# Substitutions in a nanobody designed against a *Rhodoferax* DUF1653 domain-containing protein

Target sequence: MPPIPLNPDQCKPGVQLRHYKGGLYTVVGTCLIEATLELGVLYKPLQGDKQDTVWMRPLADMQEMVSTENGTVPRFVVIAEAE

Starting nanobody (VHH), numbered sequentially along the chain: QVQLVESGGGPVEAGGSLRLSCAASGRTDSIKVMAWFRQAPGKEREFLSVLYPDFDLKSIADSVKGRFTMSRDPAKITVYLQMNGLKPEDTAVYYCAALNRINGRSLALGSAYDDWGQGTQVTVSS

Predicted structure:
């Protein structure tokens, strides 16, 4: 089953994501990017250091297809929905 | 395809109020963003407001902040632009726009949107 890019409806707190390089993250919220009015997705590492940095990317960037040695895949995919 | 129809425009005296409506039909469940723009005679199209229905997230342009408010009917894809304290410089054709797929473009630019209404004329007399 091919991986499907992150959908706007899936940008909810608690949704878990996998970055194409293997990193695991959880969505903490959304925002509007002031300069472009694009939807921004706020996320942080699911595992690892307890000092968590909250990152932001535009949703369109997270949906972007990236070339890898194993084919073209979305930058992020959903691996678990929010409880 | 989504069809958009604006209504509620017309003549109004300065200081008055109007509420514009934009009714969407067609594949409305695919709409991700809705926006209002306006274009005055001889001017470029101006962004007014944007709404992400799935998140109830919205923004309004600084030029009309405090006077204009965007809202939606939660039961259907209909958006509104409440315009208070109208001034002669608000005279323009007002357009509703919709975007079905997030595309990485600035949503303050009309080129980001897939579907447009025909527009409704607002004329503010002094």
């Amino acid at each position: 089953m091919p991986p499907i890019p992150l959908n706007p409806d899936q940008c909810k707190p608690g949704v878990q994501l996998r970055h194409y390089k293997g990193g695991l993250y959880t969505v903490v919220g959304t925002c509007l990017i002031e300069a472009t009015l694009e939807l921004g997705v706020l996320y942080k590492p699911l595992q690892g250091d307890k000092q968590d940095t909250v990152w932001m990317r535009p949703l369109a960037d997270m949906q972007e297809m990236v070339s890898t040695e194993n084919g073209t895949v979305p930058r992020f995919v959903v691996i678990a929905e929010a409880e | 395809q989504v069809q958009l129809v604006e209504s509620g425009g017309g003549p109004v005296e300065a200081g008055g109020s109007l509420r514009l409506s934009c009714a969407a039909s067609g594949r409305t469940d695919s709409i991700k963003v809705m926006a209002w723009f306006r274009q005055a005679p001889g001017k470029e199209r101006e962004f007014l407001s944007v709404l992400y229905p799935d998140f109830d997230l919205k923004s309004i342009a600084d030029s009309v902040k405090g006077r204009f408010t965007m809202s939606r009917d939660p039961a259907k894809i209909t958006v509104y632009l409440q315009m208070n304290g109208l001034k002669p410089e608000d005279t323009a054709v007002y357009y509703c726009a919709a975007l079905n797929r997030i595309n990485g473009r600035s949503l303050a630019l009309g080129s980001a949107y897939d579907d447009w209404g025909q527009g409704t004329q607002v004329t503010v007399s002094s």

All structures and outcomes were computed rather than measured, so every statement about binding is a prediction from a modelled interface.

## 1. F55W

The first candidate, F55W in CDR2, was predicted to leave binding essentially unchanged. Binder F55 lay against target P8, C11, T30 and L39. Tryptophan kept the packing with P8, T30 and L39 but engaged C11 through a hydrogen bond to its backbone. The site appeared to accommodate a larger ring without rewarding it, and the starting design remained the baseline.

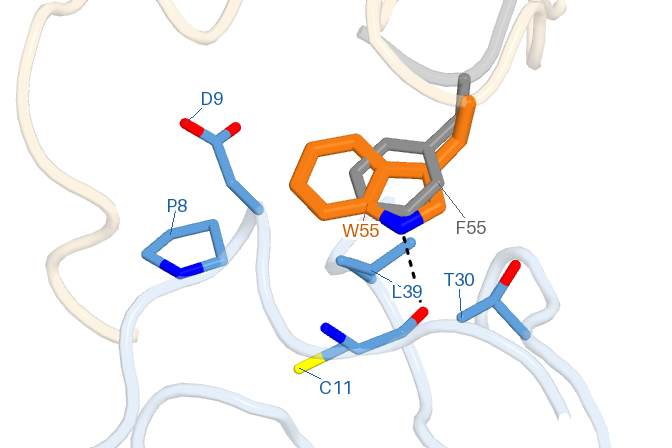
F55W beside target P8, D9, C11, T30 and L39, with the old side chain in gray, the new one in orange and target residues in blue. Dashes in these pictures mark polar contacts in a single prediction; a bond that most other predictions lack is treated as absent in the text.

## 2. Y52P/L57Y/S59N/S106Q

The predicted effect of Y52P/L57Y/S59N/S106Q was negative. In the baseline, CDR2 residue Y52 rested against target L32 and L39 and hydrogen-bonded to the backbone of L37 and L39. Binder L57 and S59 only grazed the target, while S106 in CDR3 contacted target T36.

The candidate could not be placed reliably on the target and was dropped. Proline lacks both the aromatic ring and the hydroxyl of tyrosine, making Y52P a plausible cause, although the other substitutions may have contributed.

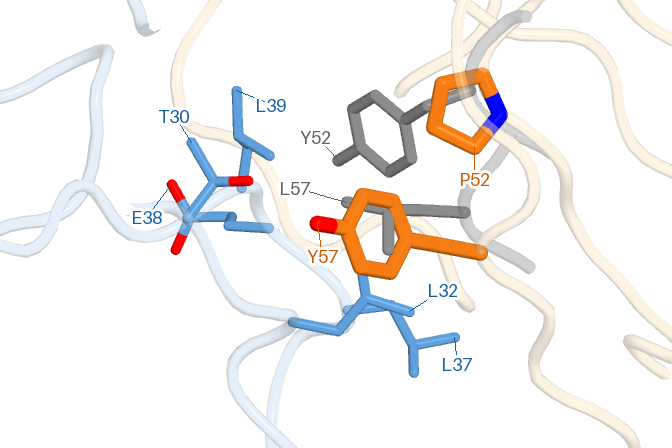
Y52P and L57Y, superimposed on the baseline pose, with target T30, L32, L37, E38 and L39.

## 3. Y52F/F55L/L107I

Y52F/F55L/L107I was predicted to weaken binding. No dependable complex emerged, and the baseline was kept. Although chemically conservative, each substitution altered an interface residue. Y52F removed the hydroxyl available for hydrogen bonding to the target backbone, and F55L reduced the side chain facing target P8, C11, T30 and L39. L107I introduced β-branching at a CDR3 residue that paired its backbone with target T36 and leaned on L37. Their individual effects could not be separated.

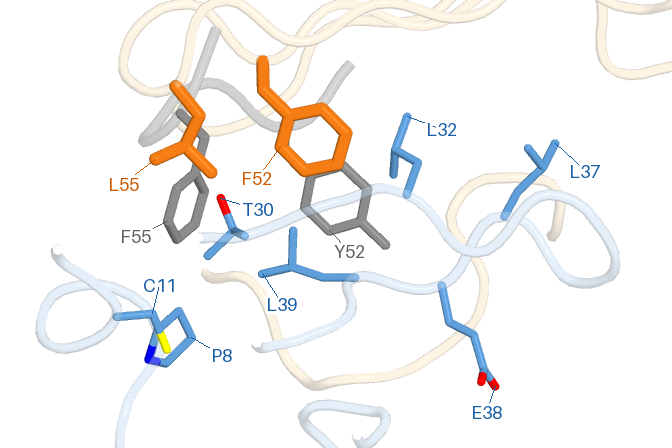
Y52F and F55L with target P8, C11, T30, L32, L37, E38 and L39.

## 4. S59L

S59L in CDR2 had a negative predicted effect. The original serine made only marginal contact with target L32 and L37. A leucine might have been expected to suit these hydrophobic neighbours, yet the candidate's position on the target was uncertain. The site may have had little room for added bulk, and serine was retained.

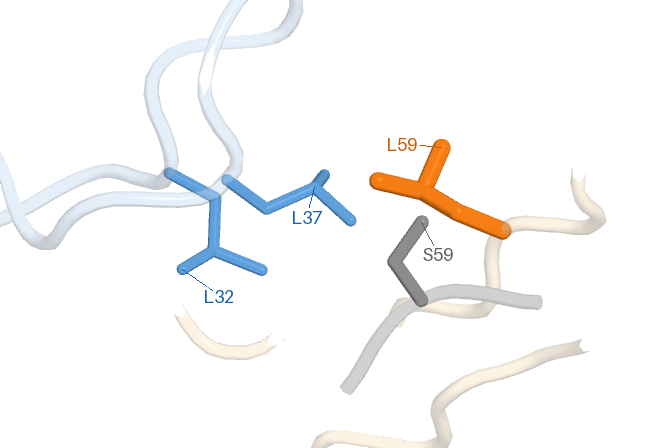
S59L next to target L32 and L37.

## 5. F55D

Binding was predicted to weaken with F55D. The phenylalanine had covered a largely nonpolar patch formed by target P8, C11, T30 and L39, and the aspartate candidate gave no reliable pose. A carboxylate there would probably shed water without finding a compensating partner, and would add negative charge near target D9. The baseline was unchanged.

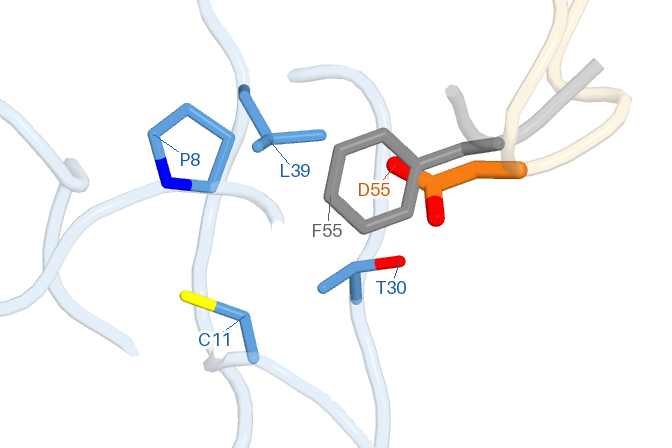
F55D with target P8, C11, T30 and L39.

## 6. D54S

For D54S in CDR2, the predicted effect was positive. Binder D54 had sat close to the like-charged D9, a helical residue of the target. Serine replaced this pairing with a hydrogen bond to D9, and binder K32 (CDR1) and I102 (CDR3) both gained contact with target P8. Relief of charge repulsion, together with the new hydrogen bond, was the likely explanation. This candidate became the baseline.

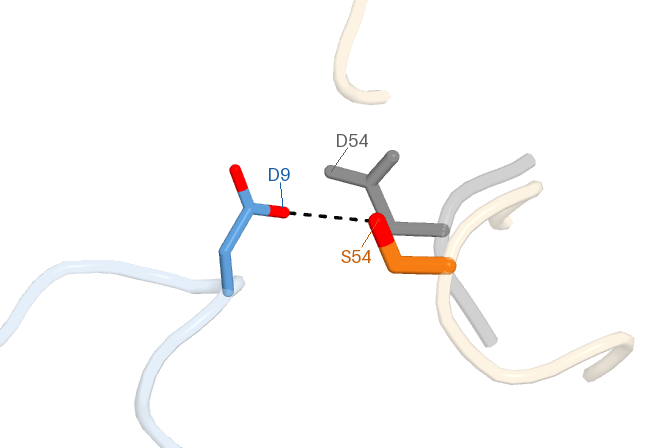
D54S beside target D9.

## 7. S54D/N100R/A108L

S54D/N100R/A108L produced no appreciable change in predicted binding. Restoring aspartate at binder position 54 removed the hydrogen bond to target D9. The salt bridge from binder K32 to D9 and the contact of binder I102 with target P8 also disappeared.

In CDR3, position 100 had no consistent target contact as either asparagine or arginine. L108, however, packed against target L37, which alanine had only brushed, and binder S59 also settled against L37. Gains around L37 may have offset losses around D9. The D54S baseline was retained.

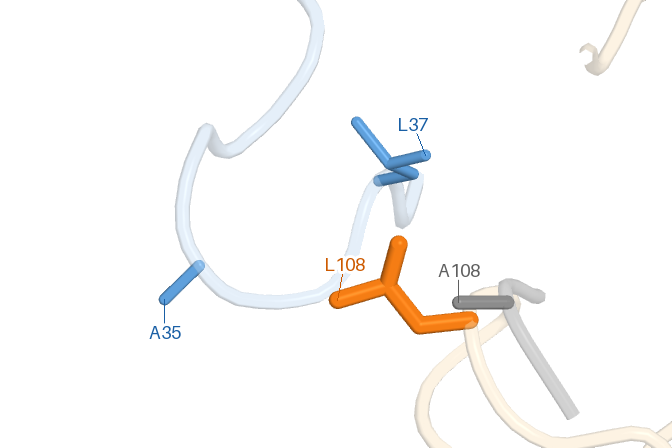
A108L with target A35 and L37.

## 8. Y52S/S59G/S106R

Y52S/S59G/S106R was predicted to weaken binding substantially. The candidate had no trustworthy binding pose and was not carried forward. Serine at binder position 52 preserved a hydroxyl but was probably too short to reproduce tyrosine's reach to the backbone of target L37 and L39, or its packing against L32 and L39. S106R placed a long, charged side chain beside target T36, and S59G removed a peripheral one. The loss could not be assigned to any one substitution.

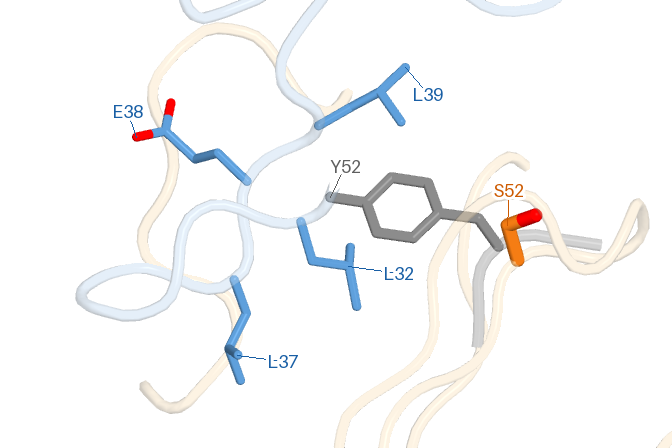
Y52S, overlaid on the baseline pose, with target L32, L37, E38 and L39.

## 9. Y52I/S54A/L57P/G104S

The predicted effect of Y52I/S54A/L57P/G104S was strongly negative. Neither I52 nor A54 had a side chain able to replace the hydrogen bonds made by binder Y52 to the target backbone and by S54 to target D9. L57P placed a conformationally restricted residue where leucine had contacted target L32, and G104S added a side chain in CDR3 near target E38 and A60. The complex could not be modelled with confidence, so these remained possible causes only, and the baseline stood.

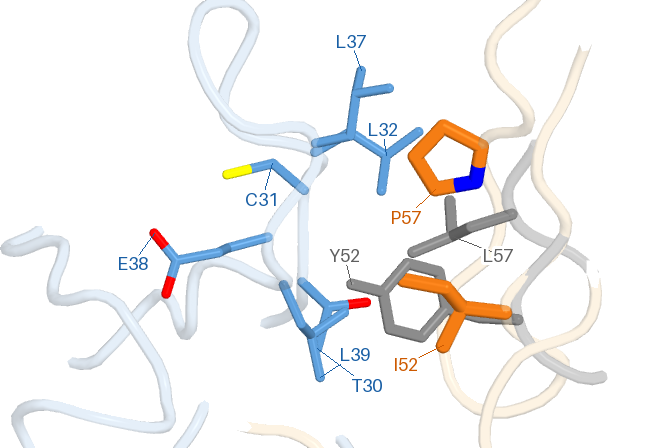
Y52I and L57P, superimposed on the baseline pose, with target T30, C31, L32, L37, E38 and L39.

## 10. L107M

L107M in CDR3 was predicted to strengthen binding. Like leucine, methionine packed against target L37 and maintained the backbone-to-backbone hydrogen bond with T36. The differences appeared at other binder residues: S106 gained a hydrogen bond to the backbone of target T36, and Y52 gained contact with target E38. The flexible, unbranched methionine may have let the neighbouring residues seat more closely. L107M joined D54S in the baseline.

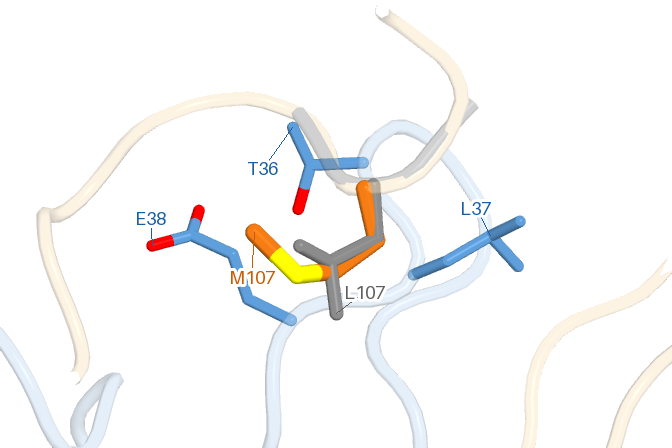
L107M with target T36, L37 and E38.

## 11. Y52H

Y52H alone had a strongly negative predicted effect. The baseline tyrosine contacted target L32, E38 and L39 and hydrogen-bonded to the backbone of L37 and L39, whereas the histidine candidate yielded no reliable complex. Histidine is also aromatic and capable of hydrogen bonding, but its shorter side chain may have been unable to reach the same partners with the surrounding loops as they stood. Y52 was kept.

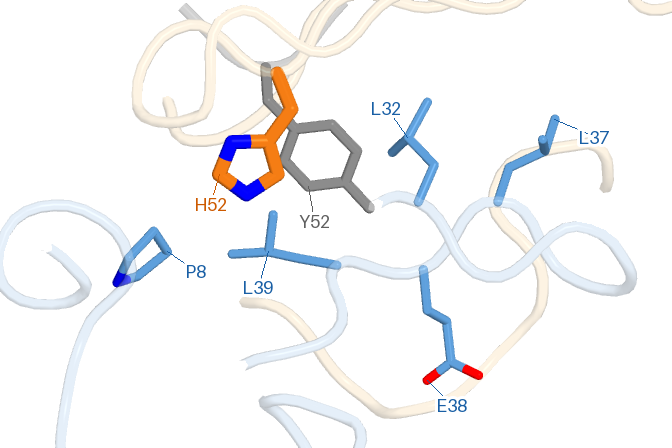
Y52H, overlaid on the baseline pose, with target P8, L32, L37, E38 and L39.

## 12. F55P/S59G/A108G

Binding was predicted to strengthen with F55P/S59G/A108G. Binder P55 retained packing with target T30 and L39 but lost phenylalanine's contacts with P8 and C11. G59 and G108 remained at the fringe of the interface, and the salt bridge between binder K32 and target D9 was lost.

The contacts therefore did not explain the improvement. Proline and glycine both alter backbone preferences, so a more suitable loop conformation was one possibility. All three substitutions entered the baseline.

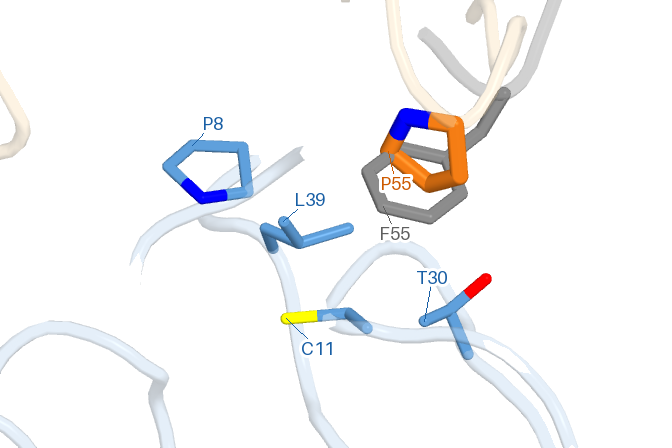
F55P with target P8, C11, T30 and L39.

## 13. Y52H/P53L/D56G/G108R

The predicted effect of Y52H/P53L/D56G/G108R was positive. Where glycine had made only glancing contact, binder R108 packed against target L37 and hydrogen-bonded to the backbone of E34 and A35. Arginine was chemically suited to this loop, offering an aliphatic stem for the leucine and hydrogen-bond donors for backbone carbonyls.

Binder H52 contacted target L32, E38 and L39 and kept the hydrogen bond to the L37 backbone, though not that to L39. Positions 53 and 56 made no consistent target contact before or after. Packing was lost between binder K32 and target P8, binder S54 and target D9, and binder P55 and target T30.

Histidine was thus accommodated here despite its strongly negative predicted effect in candidate 11. The altered CDR2 residues or the added grip from R108 may have been responsible, but neither was isolated. This candidate became the baseline.

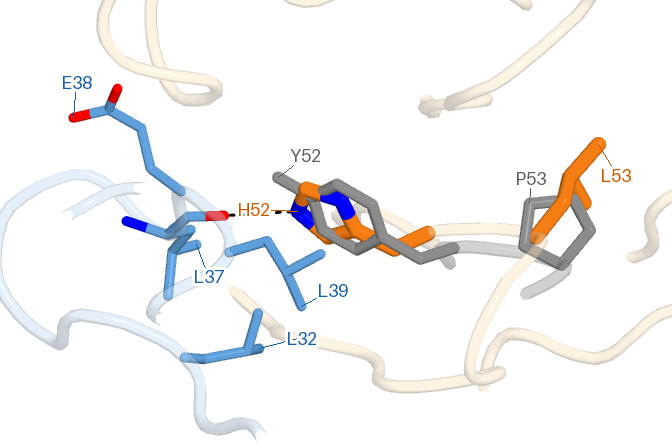
Y52H and P53L with target L32, L37, E38 and L39.

## 14. V50T/L57F/G59N/I102L

V50T/L57F/G59N/I102L was predicted to weaken binding. Binder T50 contacted target L37 as valine had. F57 added target L39 to leucine's contacts with T30, C31 and L32, N59 reached target L37, and L102 touched target L59 as well as A60. Binder K32 also regained target P8. These broader contacts did not account for the outcome, although crowding or a polar asparagine against L37 may have carried a cost. The baseline was retained.

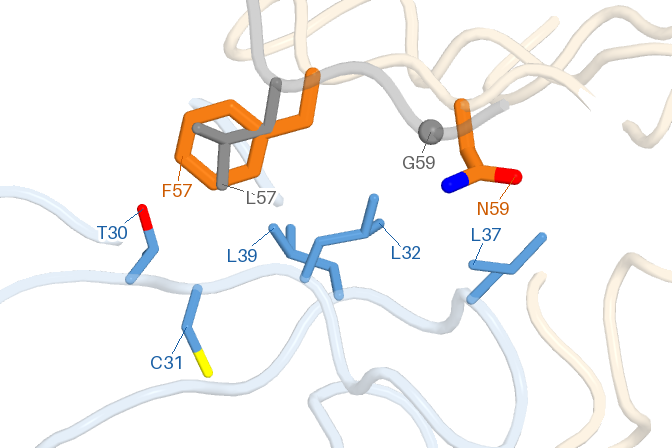
L57F and G59N with target T30, C31, L32, L37 and L39.

## 15. V50T

On its own, V50T in CDR2 was predicted to be about neutral. Threonine resembles valine in size and branching and kept the same contact with target L37. This suggested that the decline in candidate 14 arose from the other substitutions or from their combination. V50 stayed in the baseline.

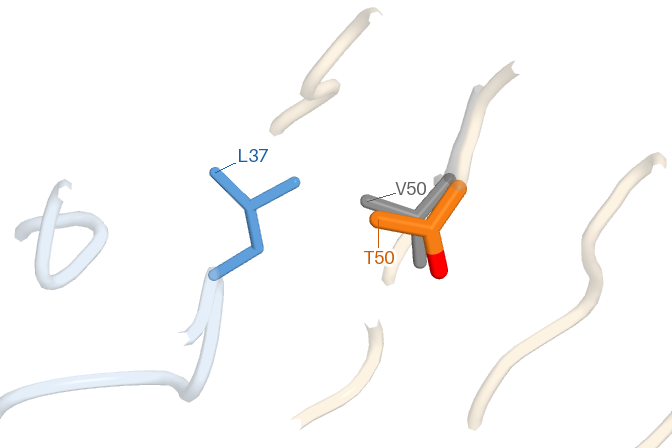
V50T beside target L37.

## 16. G59P

G59P was predicted to weaken binding markedly. Proline packed against target L32 and L37, which glycine had scarcely reached, but binder L57 lost its contacts with target T30 and C31. Proline's ring and restricted backbone may have displaced this part of CDR2. Together with S59L, the result suggested that position 59 tolerated little bulk, and glycine was retained.

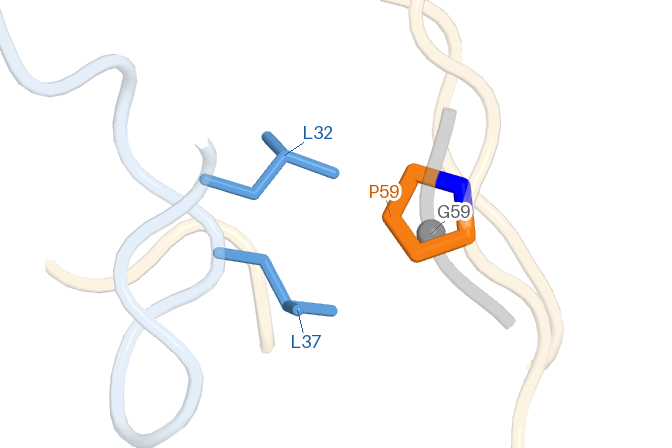
G59P with target L32 and L37.

## Final design and target preferences

Candidate 13 was the best design overall. It had a confidently modelled interface and was predicted to bind far better than the starting nanobody, from which it differed by Y52H/P53L/D54S/F55P/D56G/S59G/L107M/A108R.

Final sequence: QVQLVESGGGPVEAGGSLRLSCAASGRTDSIKVMAWFRQAPGKEREFLSVLHLSPGLKGIADSVKGRFTMSRDPAKITVYLQMNGLKPEDTAVYYCAALNRINGRSMRLGSAYDDWGQGTQVTVSS

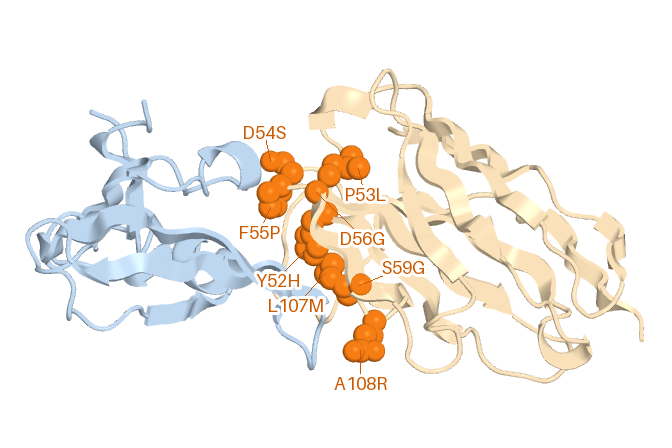
The final complex, with the target in pale blue, the binder in pale orange and side chains that differ from the start as orange spheres.

The predictions favored nonpolar packing against the target's strand leucines, combined with hydrogen bonds to the nearby backbone. Target L37 was central, contacted by framework F47 and by binder V50, H52, M107 and R108. Binder L57 covered target T30, C31 and L32, P55 met target L39, and I102 met target A60.

At binder position 52, the predictions favored a ring able to hydrogen-bond: tyrosine, or histidine only in the later sequence context. A small, neutral hydrogen-bonding residue was preferred at 54, opposite target D9, and methionine at 107. Serine at 106 and arginine at 108 engaged the backbone of the target's E34–T36 loop, although neither was tested alone. Position 55 accepted aromatic residues or, alongside other substitutions, proline, and position 50 accepted valine or threonine.

The predictions disfavored acidic residues at 54 and 55, leucine or proline at 59, and every combination that removed the hydrogen-bonding ring at 52. Additional contacts did not by themselves ensure stronger predicted binding.